User: What surface does this binder cover? The target is a CHC2-type zinc finger domain-containing protein from a Nitrospirota bacterium, and the binder is an 88-residue helical miniprotein.

Target: MAVIPAGPESFLINTIFEYKIMPPYNSALEDIKSRLDIVDIVSEYVALKKAGQNYKGLCPFHTEKTPSFMVSPSKQIFHCFGCGSGGDIFTFLTRHENLSFNEAAIILAPQPRGSELS

Starting binder: DNEEEIIRMLINLIERFKNAVIGLLIFLEDKDKEIAPALIKQLEELKKSAKRVLRILERNGGSEEIQKFIRKMIDFIDFVLDELRKLQ

Predicted starting complex, target first:
């Protein structure tokens, strides 16, 4: 499928920027994410099996018997094709642990010096 | 408040669109035909929601810029649905 036009990333980026939908970006969050592997983190909670370039398992966010929860190591994101949940490591932890975004950032921060992420 | 409810509907719609794009990005890595029906269903439901929000904005004199964005979202979803359905 040649399938997404050359513009889908720019449509997504323009959408996020123009409507200010994303939370504030900061370099501390990107540093934390760059040090972590979503597959390693999710595998603590979900039995994952390799499926092509991705990993597949039973979704922890809804009840199912057929695996529809997928994790992309290359893009460091997840999506459940059964319930529609998706996001990055922070999204996974905030939803799975019922944490605020700041609490998830604290848990994932390797050695905070007493300052916390917003 | 009618205006506050519309804003909440827009935020929810955009979040669901973001999640659908994430699913599409993952789908495209392997193009697993077993996943396509679920993604199609998610996109069809999202399209219905987008059309409902658009109608509400049209009736309530909502921002023309936001209306244009939702129309582009619907056009993008239709394009993706057409391509996914060819795989079935």
């Amino acid at each position: 499928m040649a399938v997404i036009p050359a513009g889908p990333e720019s449509f997504l980026i323009n959408t996020i920027f123009e409507y200010k939908i994303m939370p504030p970006y900061n370099s501390a969050l990107e540093d934390i994410k760059s040090r972590l592997d979503i597959v390693d983190i999710v595998s603590e909670y979900v039995a994952l099996k390799k499926a092509g370039q991705n990993y597949k398992g039973l979704c922890p966010f809804h009840t199912e018997k057929t695996p529809s929860f997928m994790v992309s190591p290359s893009k460091q994101i997840f999506h459940c094709f059964g319930c529609g949940s998706g996001g990055d490591i922070f999204t996974f932890l905030t939803r799975h642990e019922n944490l605020s975004f700041n609490e998830a950032a604290i848990i994932l921060a390797p050695q905070p010096r007493g300052s916390e992420l917003s | 408040d009618n205006e506050e409810e519309i804003i909440r509907m827009l935020i929810n719609l955009i979040e669901r669109f973001k999640n659908a794009v994430i699913g599409l990005l993952i789908f495209l890595e392997d193009k697993d035909k077993e996943i396509a029906p679920a993604l199609i269903k998610q996109l069809e439901e999202l399209k219905k929601s987008a059309k409902r929000v658009l109608r509400i904005l049209e009736r309530n004199g909502g921002s023309e810029e936001i209306q244009k964005f939702i129309r582009k979202m619907i056009d993008f979803i239709d394009f993706v649905l057409d391509e996914l359905r060819k795989l079935q």

Model: The binder's first two helices cover strands and loops around target Q53 to K56 and M70 to F81, while its first and third helices meet the target's N-terminal stretch. All structures and outcomes here are computed, and none is confirmed by experiment.

User: What's the predicted verdict on A to L at position 38?

Model: A38, in binder helix 2, packs against target F81. The verdict is favorable: stronger predicted binding, so this becomes the current lead. L38 keeps the same partner, and its larger nonpolar side chain probably covers the ring better.

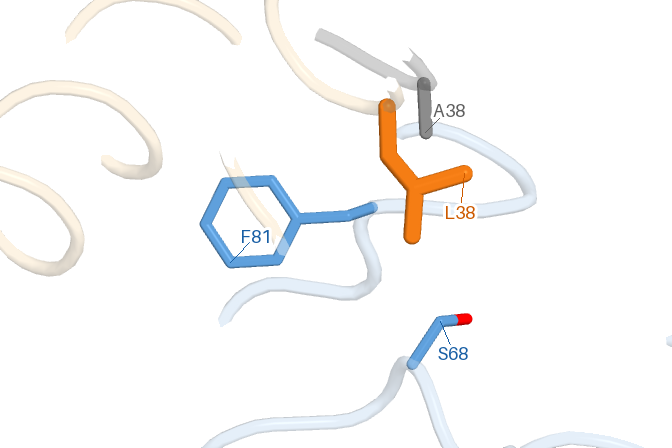
A to L at position 38 near target S68 and F81, with the old side chain gray, the new one orange and target residues blue. Here and below, any dashes link polar atoms that lie close in one sampled model; the text counts only contacts that most of the models share.

User: Do F to M at position 27 and E to D at position 65 make the binder less effective?

Model: F27 in helix 1 grazes target F81, and E65 in helix 3 grazes target Y19. Yes, predicted binding is much weaker. Neither replacement holds a steady contact, and binder D30 stops packing against target G52 and Q53. The aromatic ring may help support that region, but either substitution could be responsible.

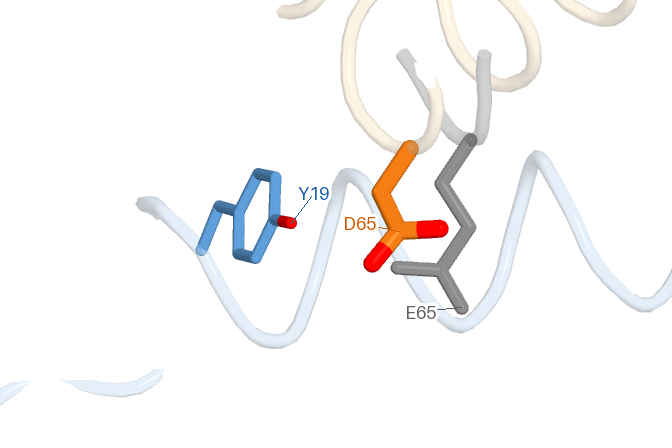
E to D at position 65, beside target Y19.

User: I'm deciding whether to order F to K at position 76. Is it predicted to bind better or worse than the current lead?

Model: F76 in helix 3 rests on target P8, E9 and L12. Predicted binding is about the same, so the lead stays. K76 has no steady contact and the pose shifts, suggesting that this patch contributes little.

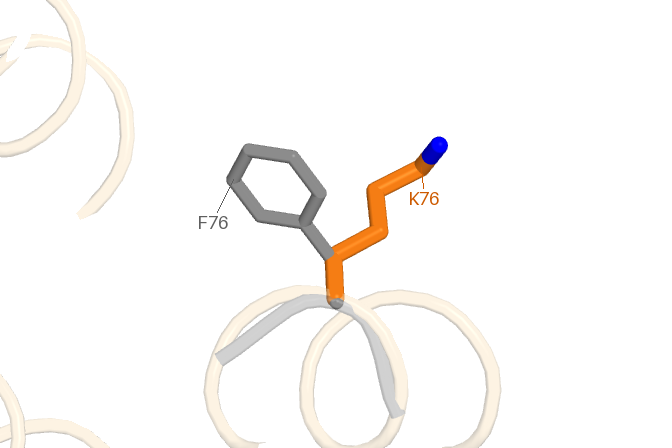
F to K at position 76, with the old binder laid onto the new pose and no target residue close enough to draw.

User: Compare the current lead with a mutant carrying L to F at position 25 and I to L at position 26. Which should bind more tightly?

Model: In helix 1, L25 touches target K75, while I26 nestles among target M70, S72, I77, F78 and H79. The lead wins the prediction by a wide margin. F25 has no steady partner, and L26 retains only target I77. Isoleucine's branching may suit that site, though the pair can't be separated.

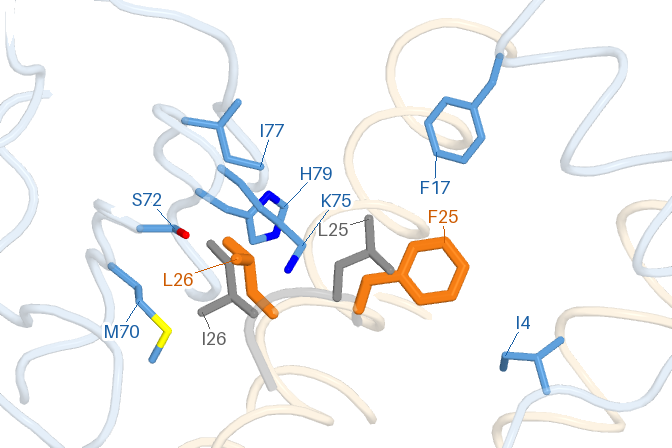
L to F at position 25 and I to L at position 26, with target residues including M70, K75, I77 and H79.

User: Does E to P at position 64 improve predicted binding?

Model: E64 has no steady target contact. No, the prediction is roughly neutral, and the lead stays. P64 makes no contact either. It sits near the start of helix 3, where proline is often tolerated.

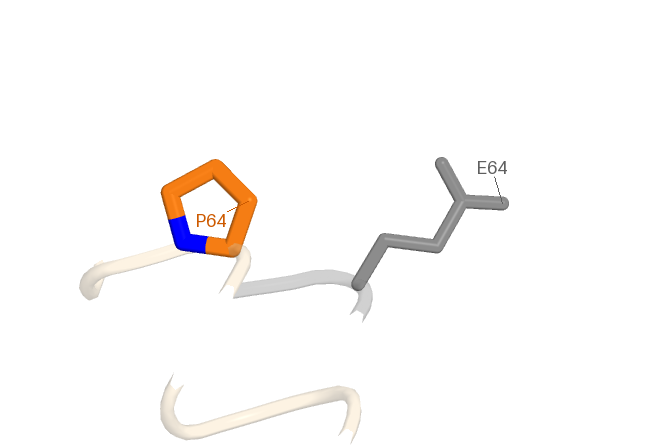
E to P at position 64, with no target residue close enough to draw.

User: What's the verdict on L to W at position 38 with F to S at position 69?

Model: L38 lies against target F81, and F69 in helix 3 against target L12 and T15. Unfavorable: far weaker predicted binding. W38 reaches target S68, F81 and G82, while S69 touches target Y19 and makes a backbone hydrogen bond with it. Despite these new contacts, tryptophan may be too bulky, or serine may give up useful nonpolar packing.

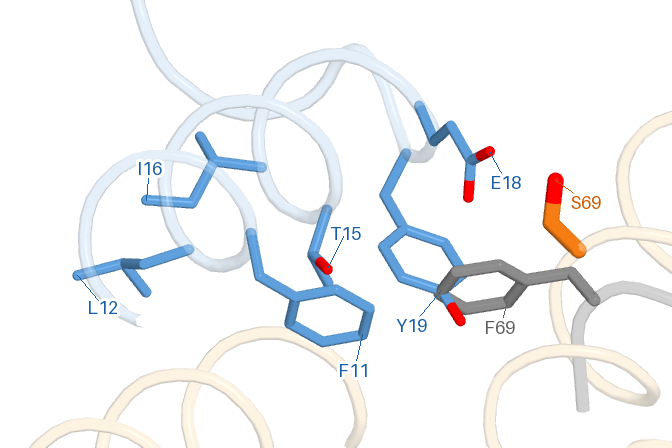
F to S at position 69, with target residues including L12, T15 and Y19.

User: Do F to P at position 27 and Q to F at position 42 make the binder less effective?

Model: F27 brushes target F81. Q42 in helix 2 packs against that residue and hydrogen-bonds to target H79 and the backbone of C80 and F81. Yes, the mutant is predicted to be far less effective. The pose shifts, with P27 meeting target Q53 and N54, and F42 touching only target G84. Phenylalanine cannot replace the amide's hydrogen bonds, and proline may distort helix 1.

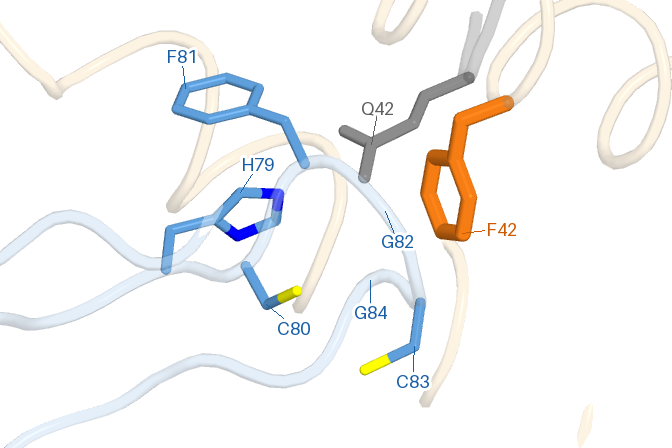
Q to F at position 42, beside target H79 through G84.

User: If I order K to A at position 72, should I expect better or worse binding?

Model: K72 in helix 3 leans on target F11. Neither: predicted binding is about the same, and the lead stands. A72 loses that contact, so it is probably dispensable.

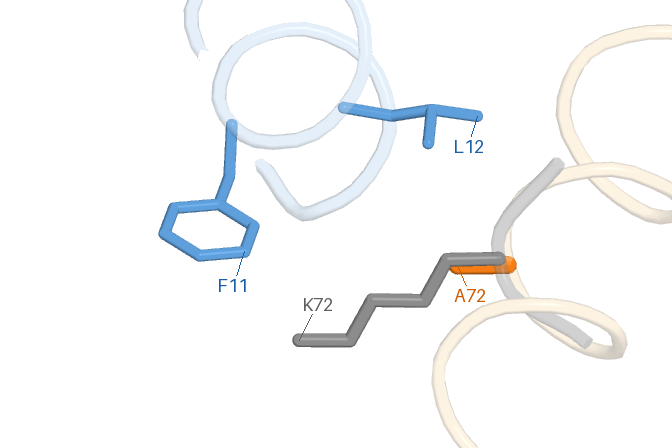
K to A at position 72, near target F11 and L12.

User: Which should bind more tightly, the current lead or a mutant with E to D at position 29 and K to R at position 72?

Model: E29 in helix 1 hydrogen-bonds to target N54, S72 and S74 and forms a salt bridge with target K75; K72 touches target F11. The mutant is predicted to bind more tightly and becomes the current lead. D29 gives up the serines but keeps the N54 bond and salt bridge, adding packing against target Q53 and N54 and a backbone bond with Q53. R72 still touches target F11. The shorter acid may fit more snugly, although its effect isn't isolated.

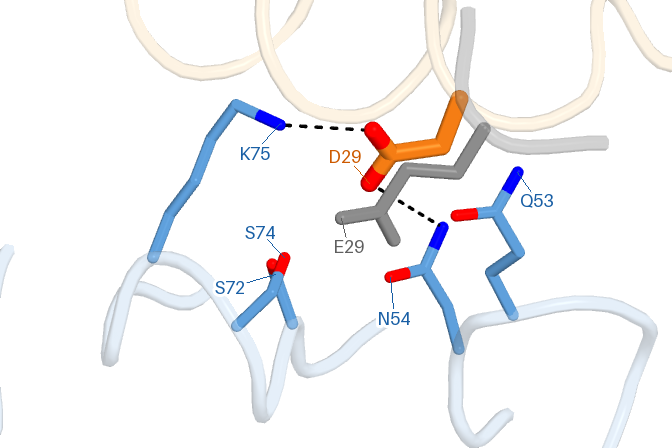
E to D at position 29, among target Q53, N54, S72, S74 and K75.

User: Do F to Y at position 17 and D to E at position 29 improve predicted binding?

Model: F17 in helix 1 contacts target F11 and T15, and D29 engages target Q53, N54 and K75. No, predicted binding gets much worse. Y17 has no steady contact, while E29 regains the target serines but stops packing against Q53 and N54. The added hydroxyl, the longer acid or both may fit poorly.

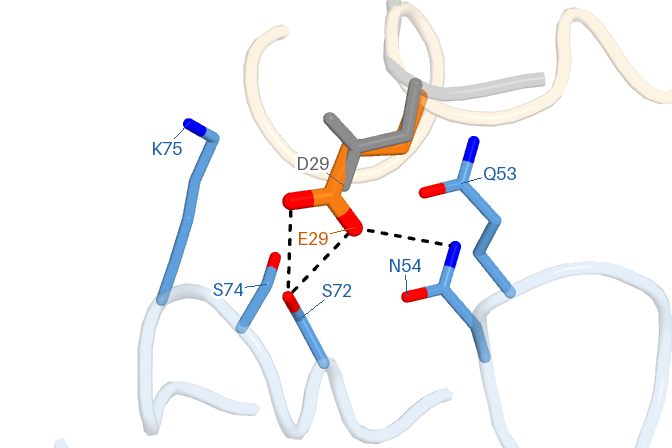
D to E at position 29 near target Q53, N54 and K75, with the old binder laid onto the new pose.

User: What's the verdict on D to E at position 29 with D to G at position 30?

Model: D29 has those same partners. D30 packs against target G52 and Q53 and hydrogen-bonds to target N54 and the Q53 backbone. Unfavorable: much weaker predicted binding. E29 again reaches the serines, and G30 holds no steady contact. Glycine removes a polar anchor and may loosen the helix end, but the longer acid could share the blame.

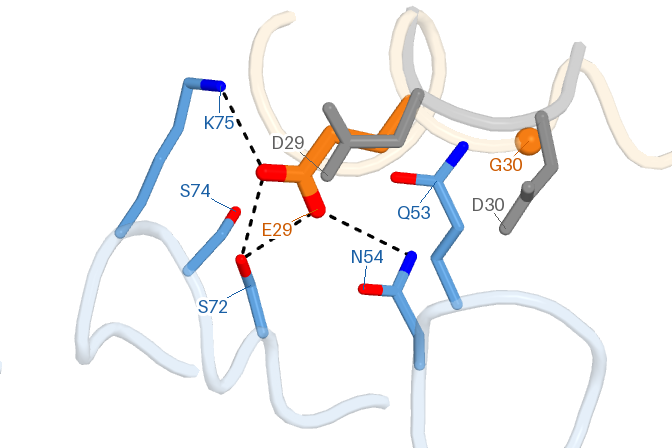
D to E at position 29 and D to G at position 30 near target Q53, N54 and K75, with the old binder laid onto the new pose.

User: Do L to I at position 25 and R to K at position 72 make the binder less effective?

Model: L25 touches target I16 and K75, and R72 touches target F11. No, it is predicted to be about equally effective, so the lead stays. I25 keeps target K75, and K72 keeps target F11. Tolerance of lysine here suggests that the earlier gain owed more to D29 than to R72.

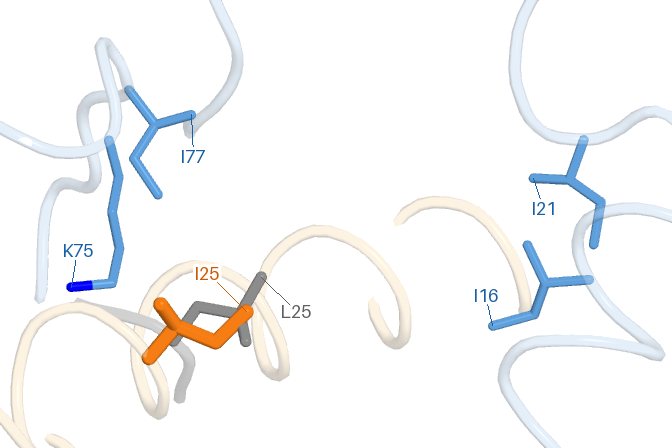
L to I at position 25, with target I16, I21, K75 and I77.

User: I'm considering A to L at position 20 with I to V at position 35. Would it bind better or worse than the current lead?

Model: A20 in helix 1 only skims target H79, while I35 in helix 2 sits against target M70 and F81. Better: predicted binding improves, making this the current lead. L20 and V35 have the same partners as before, so the contacts don't explain the gain or show which substitution supplies it.

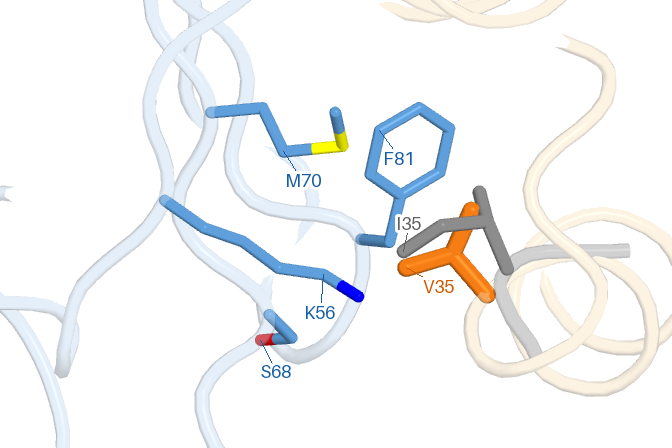
I to V at position 35 near target K56, S68, M70 and F81, with the old binder laid onto the new pose.

User: Compare the current lead with F to Q at position 27 plus L to M at position 39. Which should bind more tightly?

Model: F27 and helix 2's L39 both pack against target F81. The lead does, by a large predicted margin. M39 keeps the contact, but Q27 hardly reaches the ring, and binder D29 loses its hold on target Q53 and its bond to N54. Every mutant replacing F27 fares badly, hinting that it supports this region, though each carries a second substitution.

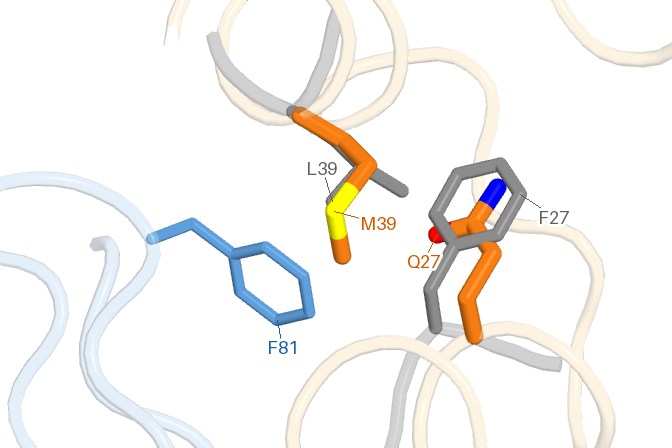
F to Q at position 27 and L to M at position 39 near target F81, with the old binder laid onto the new pose.

User: Do L to D at position 25 and Q to E at position 42 improve predicted binding?

Model: L25 rests on target K75, and Q42 bonds to target H79 and the C80 and F81 backbone. No, they make predicted binding far worse. D25 still touches target K75, while E42 keeps only the H79 bond. A carboxylate cannot donate hydrogen bonds to backbone carbonyls as an amide can, which may matter here, as may losing nonpolar surface at position 25.

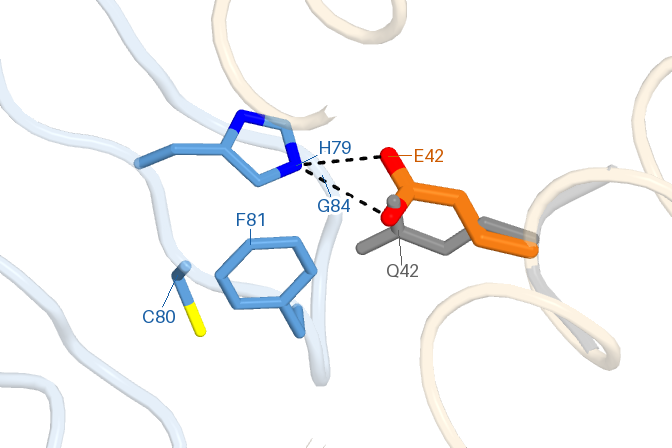
Q to E at position 42, with target H79, C80, F81 and G84.

User: What's the verdict on D to R at position 30 with D to S at position 32?

Model: D30 holds target G52, Q53 and N54, and D32, in the following loop, forms a salt bridge with target K56. Unfavorable: predicted binding is far weaker. The mutant's placement is too uncertain to describe new contacts. Removing two acids and adding a positive charge near a target lysine is a plausible cause.

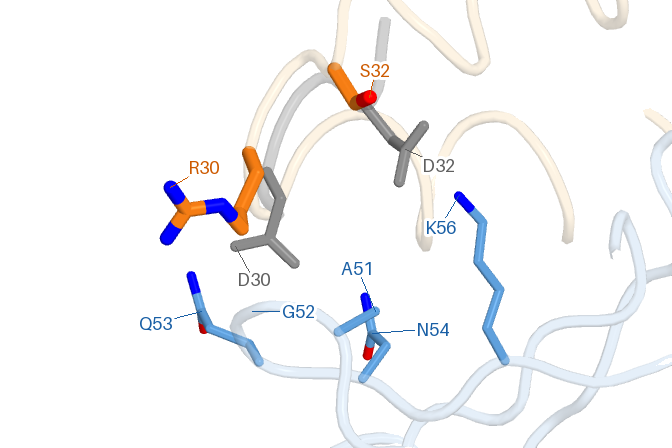
D to R at position 30 and D to S at position 32 near target Q53, N54 and K56, with the mutant laid onto the earlier design's pose.

User: Which design comes out best overall?

Model: The one carrying L20, D29, V35, L38 and R72. It is predicted to bind far better than the start, with a confidently modelled interface.

Final binder: DNEEEIIRMLINLIERFKNLVIGLLIFLDDKDKEVAPLLIKQLEELKKSAKRVLRILERNGGSEEIQKFIRRMIDFIDFVLDELRKLQ

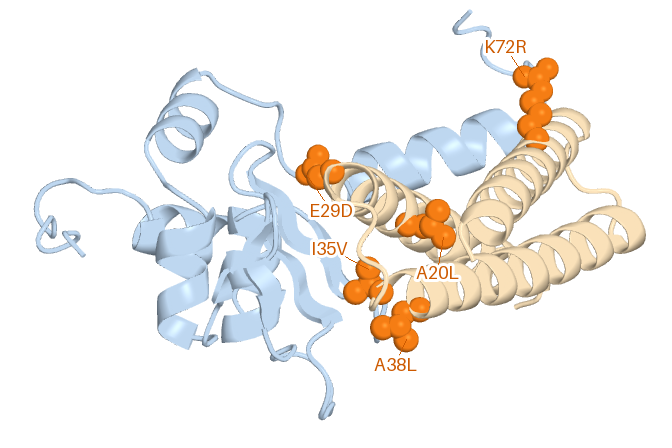
The whole final complex, with the target pale blue, the binder pale orange and side chains that differ from the start as orange spheres.

User: What does this target want from a binder?

Model: The predictions favor nonpolar side chains around target F81: binder F27, V35, L39 and L38, the only gain traced to a single substitution. Binder I26 fits among target M70, I77 and H79, with leucine or isoleucine beside it at position 25. The polar contacts favor short acids at positions 29, 30 and 32, facing target Q53, N54, K75 and K56, and a glutamine at position 42 for target H79 and the neighboring backbone. Binder positions 64, 72 and 76 appear tolerant.

The warnings all come from paired substitutions, so they are less certain. The predictions disfavor replacing F27, I26 or Q42, removing or lengthening those acids, putting an aromatic or acidic residue at position 25, and combining tryptophan at 38 with serine at 69.